# Mutating a minibinder against a DUF3768 domain-containing protein

An arginine projected from a helix of the target, a DUF3768 domain-containing protein from Alphaproteobacteria, offering both a charged tip and a long aliphatic stem. Nearby lay an exposed strand edge and several hydrophobic side chains. A 66-residue minibinder was modelled against this site and mutated in rounds, each starting from the best design so far, called the template. Every structure and binding outcome described here came from computation, not experiment.

Target sequence: MPKAPKGSKQESCAKTPEEQTLIRIRTLNDHLRQSGQGGRIVITHGVSALGRGAFFQIRYAIAQHTRFTNDNDPHGAHDFGTLAYQNLQILWKIDYYDLEMEYHSIDPANSDITIRVLTIMLASEY

Starting binder: QLPPYEMSFERKNGKPYVVLVSEDGTETIFEVDEEEAEEFLEEFERLSPDEELRRKARESFKEFLQ

This is the structural model for those sequences.
């Protein structure tokens, strides 16, 4: 039989399923960004060409990134950011693919069916 | 650095890549040109303490050149 009608929602009274899904996605994204685990990291040619020392400095800064705001992270997924390095702007982003790497994942919160990819690039390469 | 990793070299659509795989299976993939790929190998040869990992990297690079 049908479920009872849902009651009215009050803002901030409890986390919705959508908010729980977002928290899961954010947690997985932060884990990959901070530790390098749980996904793949792709370094574009522009960043590779800067050399390994530059890469390590950039990688460390990305791992330490904490400035997520409504303007730069409007969905709260922690899946995009920028930083300055020696007069260059570096951009990083996280994308979600199915296990075949053919389409976007149907459920980015489910790591069992998602390949999570962190790409680090020059902003000029975006 | 990080835990020991394997280094290999690949081409995809004619473009060269250096692939690092840590013991936990985490992949880091560098888009490079051929001169940069050789520089990755030379640095790895100098710094990696594990002869088997160095040997595998050299073999992968040899195949990559083909």
């Amino acid at each position: 039989m049908p479920k009872a009608p849902k009651g009215s929602k009050q803002e901030s009274c409890a986390k919705t399923p959508e908010e729980q899904t977002l928290i899961r996605i954010r947690t997985l994204n932060d884990h990959l960004r901070q530790s390098g685990q749980g996904g793949r990291i792709v370094i574009t040619h522009g960043v590779s060409a800067l050399g390994r020392g530059a890469f390590f400095q950039i990688r460390y800064a990305i791992a330490q990134h904490t400035r997520f705001t409504n303007d730069n992270d409007p969905h709260g997924a922690h899946d995009f950011g920028t930083l300055a390095y020696q007069n260059l702007q570096i951009l990083w982003k996280i994308d979600y693919y199915d296990l075949e790497m053919e389409y976007h994942s149907i459920d980015p919160a489910n790591s069992d069916i998602t390949i999570r990819v962190l790409t680090i690039m020059l902003a000029s390469e975006y | 650095q990080l835990p020991p990793y394997e280094m290999s070299f690949e081409r995809k659509n004619g473009k060269p890549y250096v692939v690092l795989v840590s013991e936990d299976g985490t992949e880091t993939i560098f888009e490079v040109d051929e001169e940069e790929a050789e520089e990755f190998l030379e640095e790895f040869e100098r710094l990696s303490p594990d002869e088997e990992l160095r040997r595998k990297a050299r073999e992968s690079f040899k195949e990559f050149l083909q």

In the starting model, the binder's third strand paired with the target's backbone at Ile41 and Ile43, placing binder Phe30 against target Ile43 and Phe55. From the binder's first helix, Glu36 reached target His45, while Phe40 and Glu43 met the target's arginine, Arg52.

## Round 1: T28I

Judged against the starting design, the T28I variant's predicted hold on the target was firmer. Thr28, in the binder's third strand, had rested on target Ile41 and Ile43. Isoleucine kept those contacts and also reached target Phe55. Replacing a hydroxyl with a larger hydrocarbon group probably suited this nonpolar patch. The variant became the template.

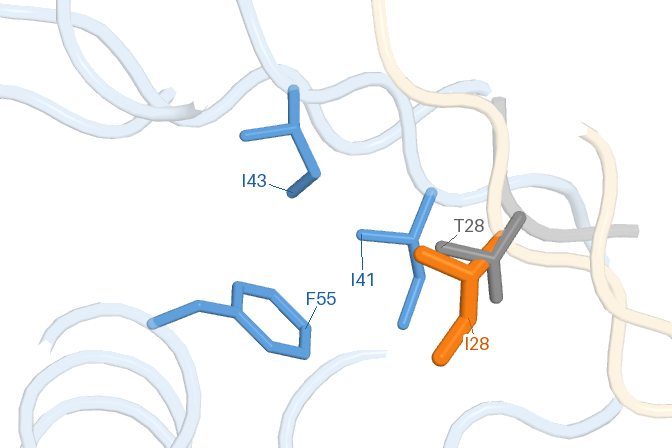
T28I beside target Ile41, Ile43 and Phe55, with the old side chain in gray, the new one in orange and target residues in blue. Here and below, any dashes link polar atoms that lie close in one sampled model; the text goes by what most predictions agree on, which may be fewer bonds.

## Round 2: D24N

Carrying D24N, the binder was predicted to bind about as well as the template. Asp24, in a binder loop, had both touched and hydrogen-bonded to target Gln37. The neutral asparagine stayed in contact without the hydrogen bond, suggesting that this bond contributed little. Asp24 was retained.

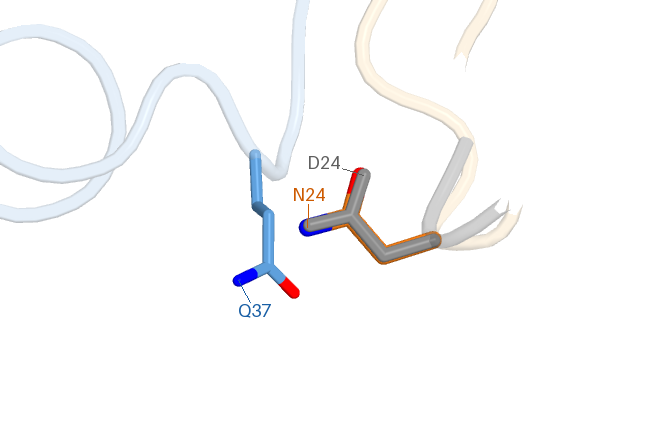
D24N beside target Gln37.

## Round 3: L47E

The computed effect of L47E was a probable wash. Leu47, in the binder's first helix, had no lasting contact with the target, whereas glutamate formed a salt bridge with target Arg52. Binder Leu2 also gained contact with target Phe56, and binder Glu36 with target Ala49. Since binder Glu43 already paired with the arginine, another carboxylate may have had little to add. The template was unchanged.

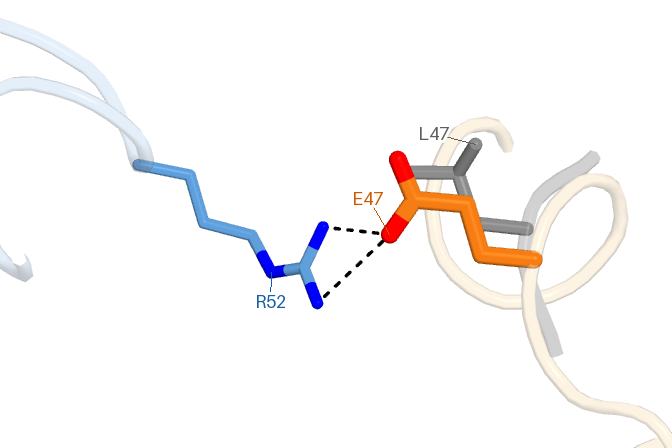
L47E beside target Arg52.

## Round 4: I29M + E36D

Compared with the template, the I29M + E36D variant had a looser predicted hold. Methionine preserved the backbone pairing at binder strand position 29 but lost isoleucine's contact with target Val42. In the binder helix, the shorter Asp36 only grazed target His45, to which glutamate had hydrogen-bonded. Binder Lys12 also came near target Arg40, a potentially repulsive pairing. Either mutation could have been responsible, and neither was kept.

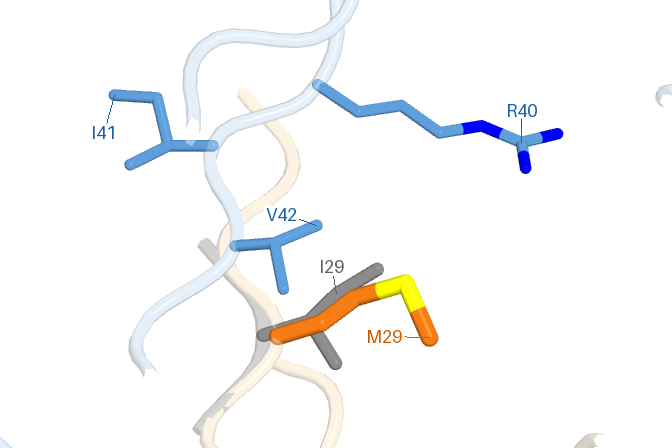
I29M beside target Arg40, Ile41 and Val42.

## Round 5: E39A + E43K

With E39A + E43K, the design was expected to be a far weaker binder than the template. In the binder helix, Glu39 had only brushed target Arg52, and alanine made no steady contact. Glu43 had lain along that arginine and formed a salt bridge with it, whereas lysine scarcely reached it. Removing acids and adding a positive charge beside an arginine plausibly explained the loss. Both mutations were discarded.

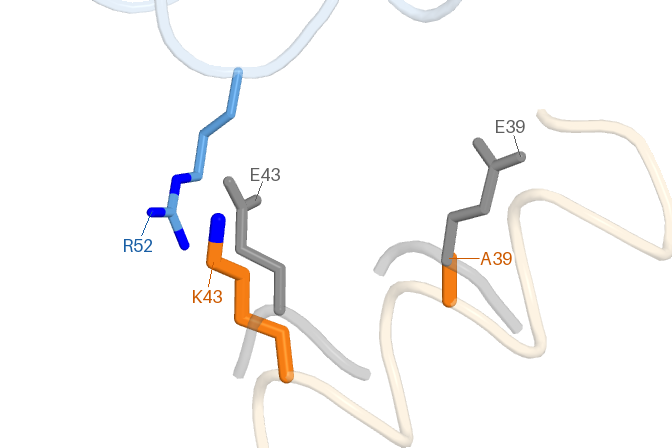
E43K and E39A beside target Arg52.

## Round 6: F40Y

F40Y brought a large predicted impairment. The ring of Phe40, in the binder helix, had leaned on target Arg52. Tyrosine instead hydrogen-bonded to the backbone of target Ser48. Elsewhere, binder Glu36 gained packing against target His45, and binder Ile29 left target Val42. Satisfying the added hydroxyl may have drawn the ring away from a more valuable contact. Phe40 stayed.

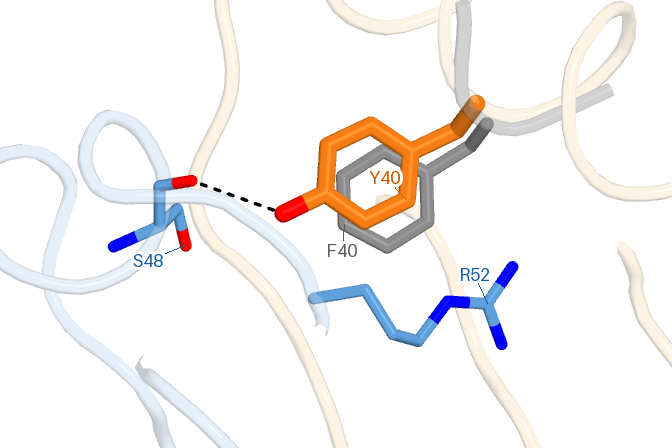
F40Y beside target Ser48 and Arg52.

## Round 7: V32Y

Set against the template, the V32Y variant's modelled hold was far looser. Val32, in the loop after the binder's third strand, had made only glancing contact with target His45 and Ser48. The tyrosine variant could not be placed reliably on the target, so no new contacts could explain the result. The bulky ring may simply have lacked room. The mutation was dropped.

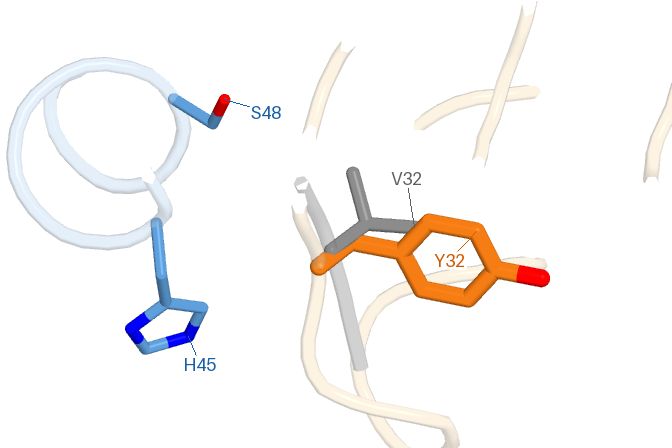
V32Y with target His45 and Ser48.

## Round 8: S22E + E36I

Carrying S22E + E36I, the design was predicted to be a stronger binder than the template. Ser22, in the binder's second strand, had made no steady target contact, but the longer, charged glutamate formed a salt bridge with target Arg59. In the binder helix, Ile36 exchanged glutamate's hydrogen bond to target His45 for packing across target His45, Ser48 and Ala49.

The wider interface shifted too. Binder Leu2 and Tyr5 settled against target Arg52, and binder Leu20 against target Phe56. Binder Glu27 lost its salt bridge to target Arg40 and its backbone bond to target Ile41, and binder Ile29 left target Val42. The gain could not be assigned to either mutation alone, and both entered the template.

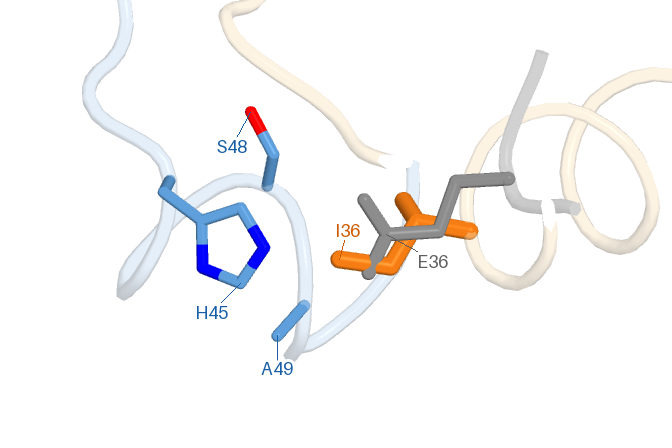
E36I beside target His45, Ser48 and Ala49.

## Round 9: I29W + F40I

In the model, I29W + F40I was a probable impairment. Binder Trp29 kept the strand pairing and added packing on target Arg40 and Val42, while binder Glu27 recovered its earlier bonds. However, binder Ile40 lost the contacts that phenylalanine had made with target Gly51 and Arg52, and binder Leu20 left target Phe56. Losing the flat ring may have outweighed the gains along the strand, although the mutations were not separated. Neither was carried forward.

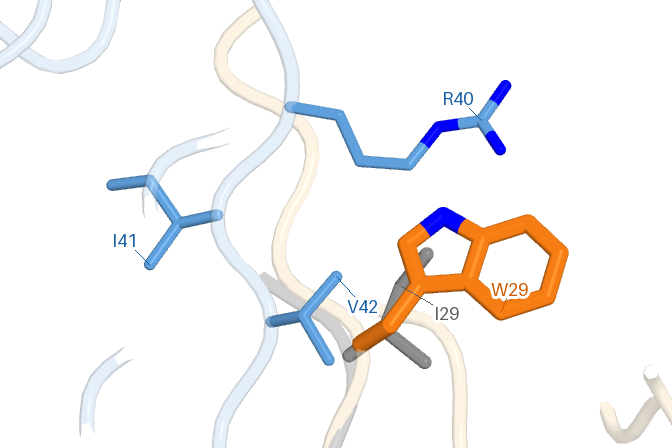
I29W beside target Arg40, Ile41 and Val42.

## Round 10: F30Y + I36S

Judged against the template, the F30Y + I36S variant's predicted hold was much looser. Phe30, on the binder's pairing strand, had contacted target Ile43, Ser48 and Phe55, of which tyrosine kept only Ile43. The small, polar Ser36 lost all of isoleucine's packing on the target helix. Binder Glu27 and Ile29 gained contacts along the target strand, but binder Leu2 and Leu20 lost theirs, and binder Asp33 lost a hydrogen bond to target His45. Both mutations put hydroxyls where nonpolar groups had fitted, a likely source of the loss. The template stood.

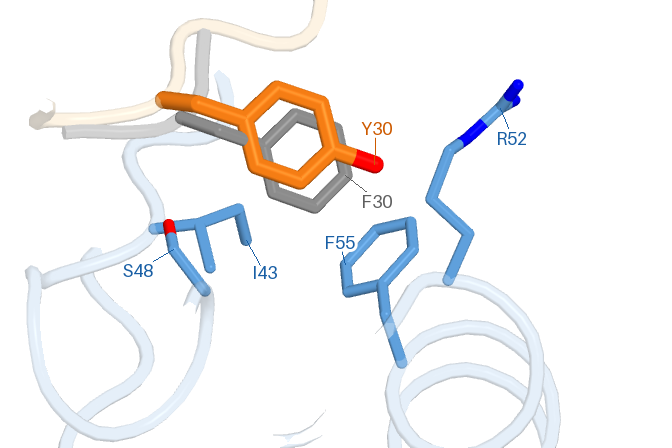
F30Y beside target Ile43, Ser48, Arg52 and Phe55.

## Round 11: F30Y + F40N

With F30Y + F40N, the binder was expected to be far weaker than the template. The mutations altered both the binder ring lying on target Ile43, Ser48 and Phe55 and the one covering target Gly51 and Arg52. No trustworthy bound arrangement emerged, so the idea that added polarity disrupted this packing remained an inference. Both phenylalanines were retained.

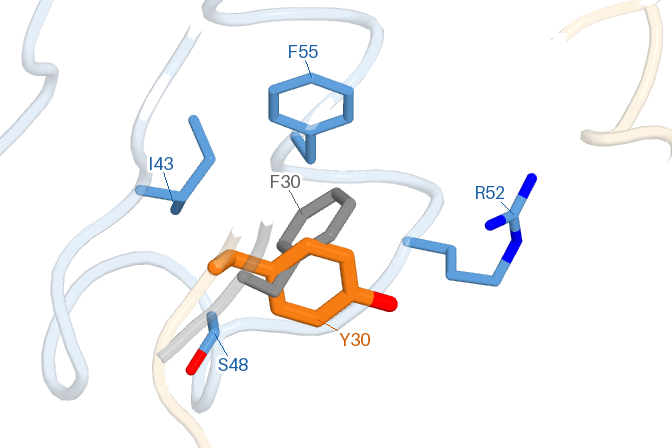
F30Y with target Ile43, Ser48, Arg52 and Phe55.

## Round 12: L20A + I28V

L20A + I28V amounted to a predicted wash. In the binder's second strand, alanine gave up leucine's contact with target Phe56. In the third, valine still reached target Ile41, Ile43 and Phe55, as isoleucine had. Binder Glu27 regained its backbone bond to target Ile41, while binder Leu2 left target Arg52. A smaller branched hydrocarbon apparently sufficed at binder position 28, and the Leu20 contact seemed dispensable. The template did not change.

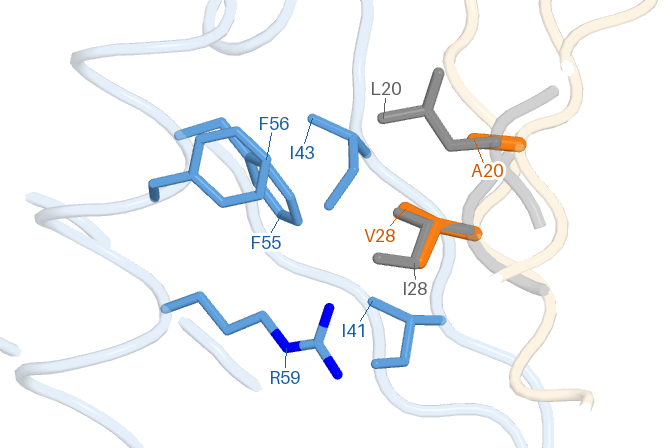
I28V and L20A beside target Ile41, Ile43, Phe55, Phe56 and Arg59.

## Round 13: L2F + F30I

Relative to the template, the L2F + F30I variant's computed hold was looser. Near the binder's amino terminus, Phe2 kept leucine's contact with target Arg52 and added target Phe56. Binder Ile30 retained target Ile43 but lost Ser48 and Phe55. Binder Glu27 and Glu31 gained contacts, whereas binder Tyr5, Leu20 and Ile36 each lost packing. Isoleucine probably could not span the surface that the ring had covered, though L2F may also have contributed. Both mutations were set aside.

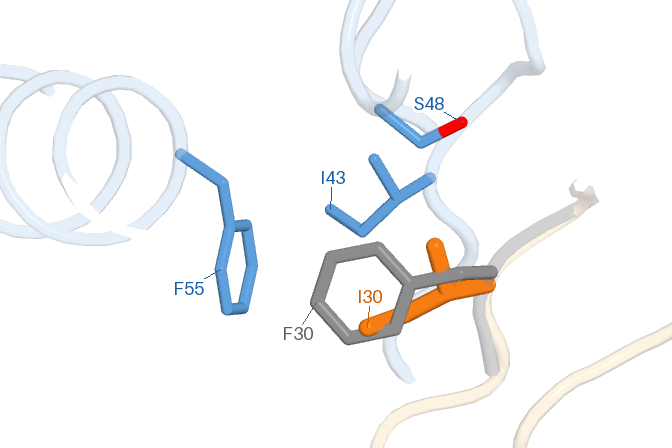
F30I beside target Ile43, Ser48 and Phe55.

## Round 14: D24N + E43D

Carrying D24N + E43D, the binder was predicted to be about as strong as the template. In the binder loop, Asn24 touched target Gln37 and hydrogen-bonded to it through the backbone. In the binder helix, Asp43 preserved glutamate's packing and salt bridge with target Arg52, suggesting that charge mattered more there than length. Neither mutation was adopted.

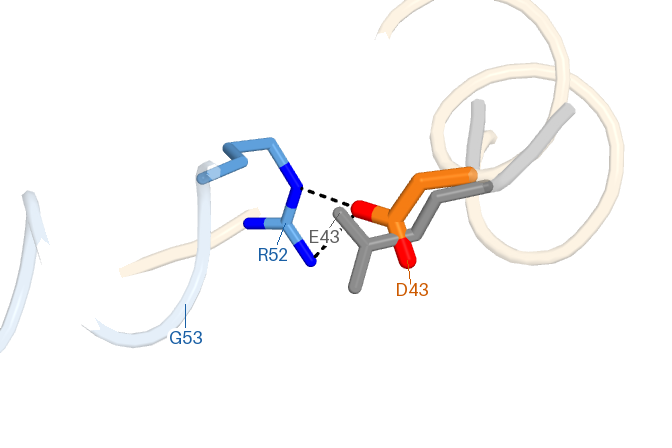
E43D beside target Arg52 and Gly53.

## Round 15: I29T + I36E

The modelled result of I29T + I36E was a probable impairment. Binder Thr29 kept the backbone bonds to target Ile41 and Ile43. Glutamate, restored at binder position 36, hydrogen-bonded to target His45 and touched His45 and Ala49, but lacked isoleucine's contact with Ser48. Binder Leu2, Leu20 and Asp33 also lost contacts. This fitted a preference for nonpolar packing at position 36, although a cost from I29T could not be excluded. The template was kept.

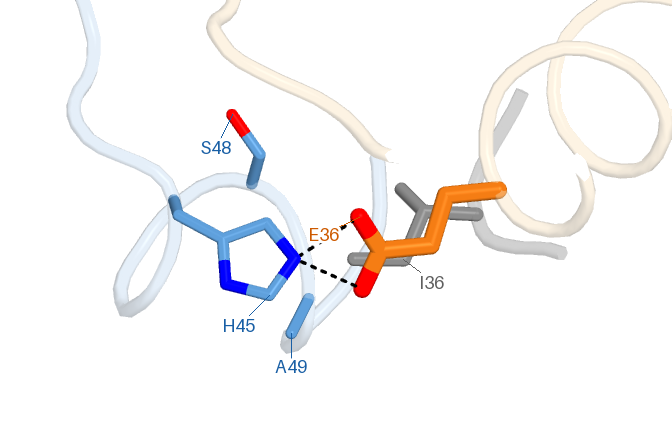
I36E beside target His45, Ser48 and Ala49.

## Round 16: E43K

Judged against the template, the E43K variant's predicted hold was looser. Lysine at this binder helix position lost both the packing and the salt bridge with target Arg52. Binder Leu2 and Tyr5 also left the arginine, and binder Leu20 left target Phe56. Here the charge reversal was isolated, and its cost was consistent with repulsion replacing attraction. The larger loss in round 5 came on a different template, so the difference could not be ascribed simply to E39A. Glu43 remained.

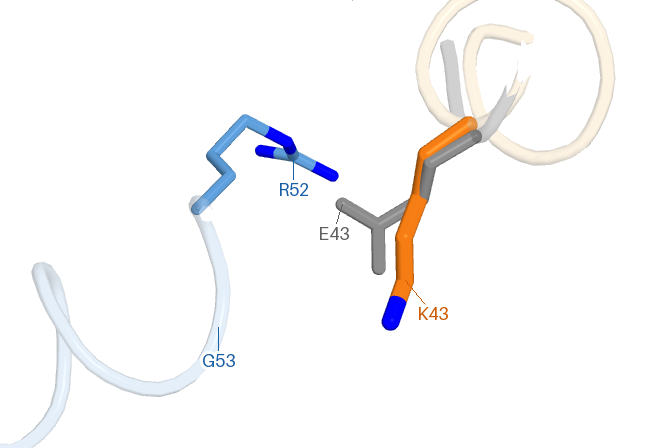
E43K beside target Arg52 and Gly53.

## The final design: S22E + T28I + E36I

The best design overall was the one formed in round 8. It was predicted to bind far better than the starting design, and its interface was modelled with confidence.

Final binder: QLPPYEMSFERKNGKPYVVLVEEDGTEIIFEVDEEIAEEFLEEFERLSPDEELRRKARESFKEFLQ

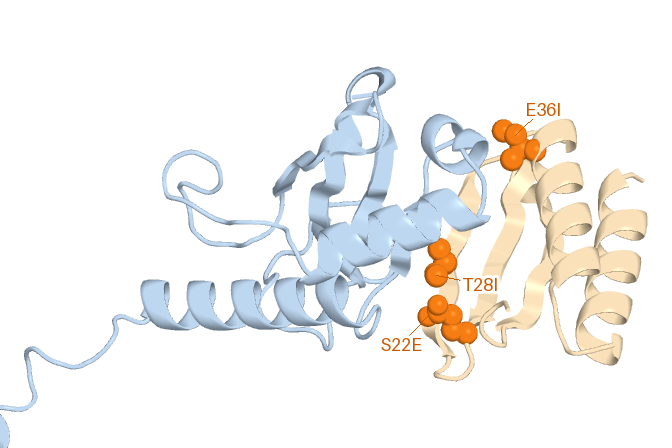
The whole final complex, with the target in pale blue, the binder in pale orange and the side chains changed by S22E, T28I and E36I as orange spheres.

## What the predictions favored

The predictions favored a binder strand paired with target Ile41 and Ile43 through the backbone of binder positions 29 and 31. On that strand, isoleucine or valine at position 28 and phenylalanine at position 30 covered the hydrophobic patch around target Ile43 and Phe55.

Target Arg52 was best served by phenylalanine at binder position 40 and an acid, glutamate or aspartate, at position 43. Binder Ile36, lying across target His45, Ser48 and Ala49, and binder Glu22, facing target Arg59, were favored as a pair.

The predictions argued against tyrosine at binder positions 32 and 40 and lysine at position 43. Every other variant that replaced Phe30, Phe40 or Ile36 also fared worse, though each carried a second mutation. Extra contacts were not enough in themselves: another salt bridge to target Arg52 left predicted binding about the same, and a new hydrogen bond from binder position 40 did not make up for lost aromatic packing.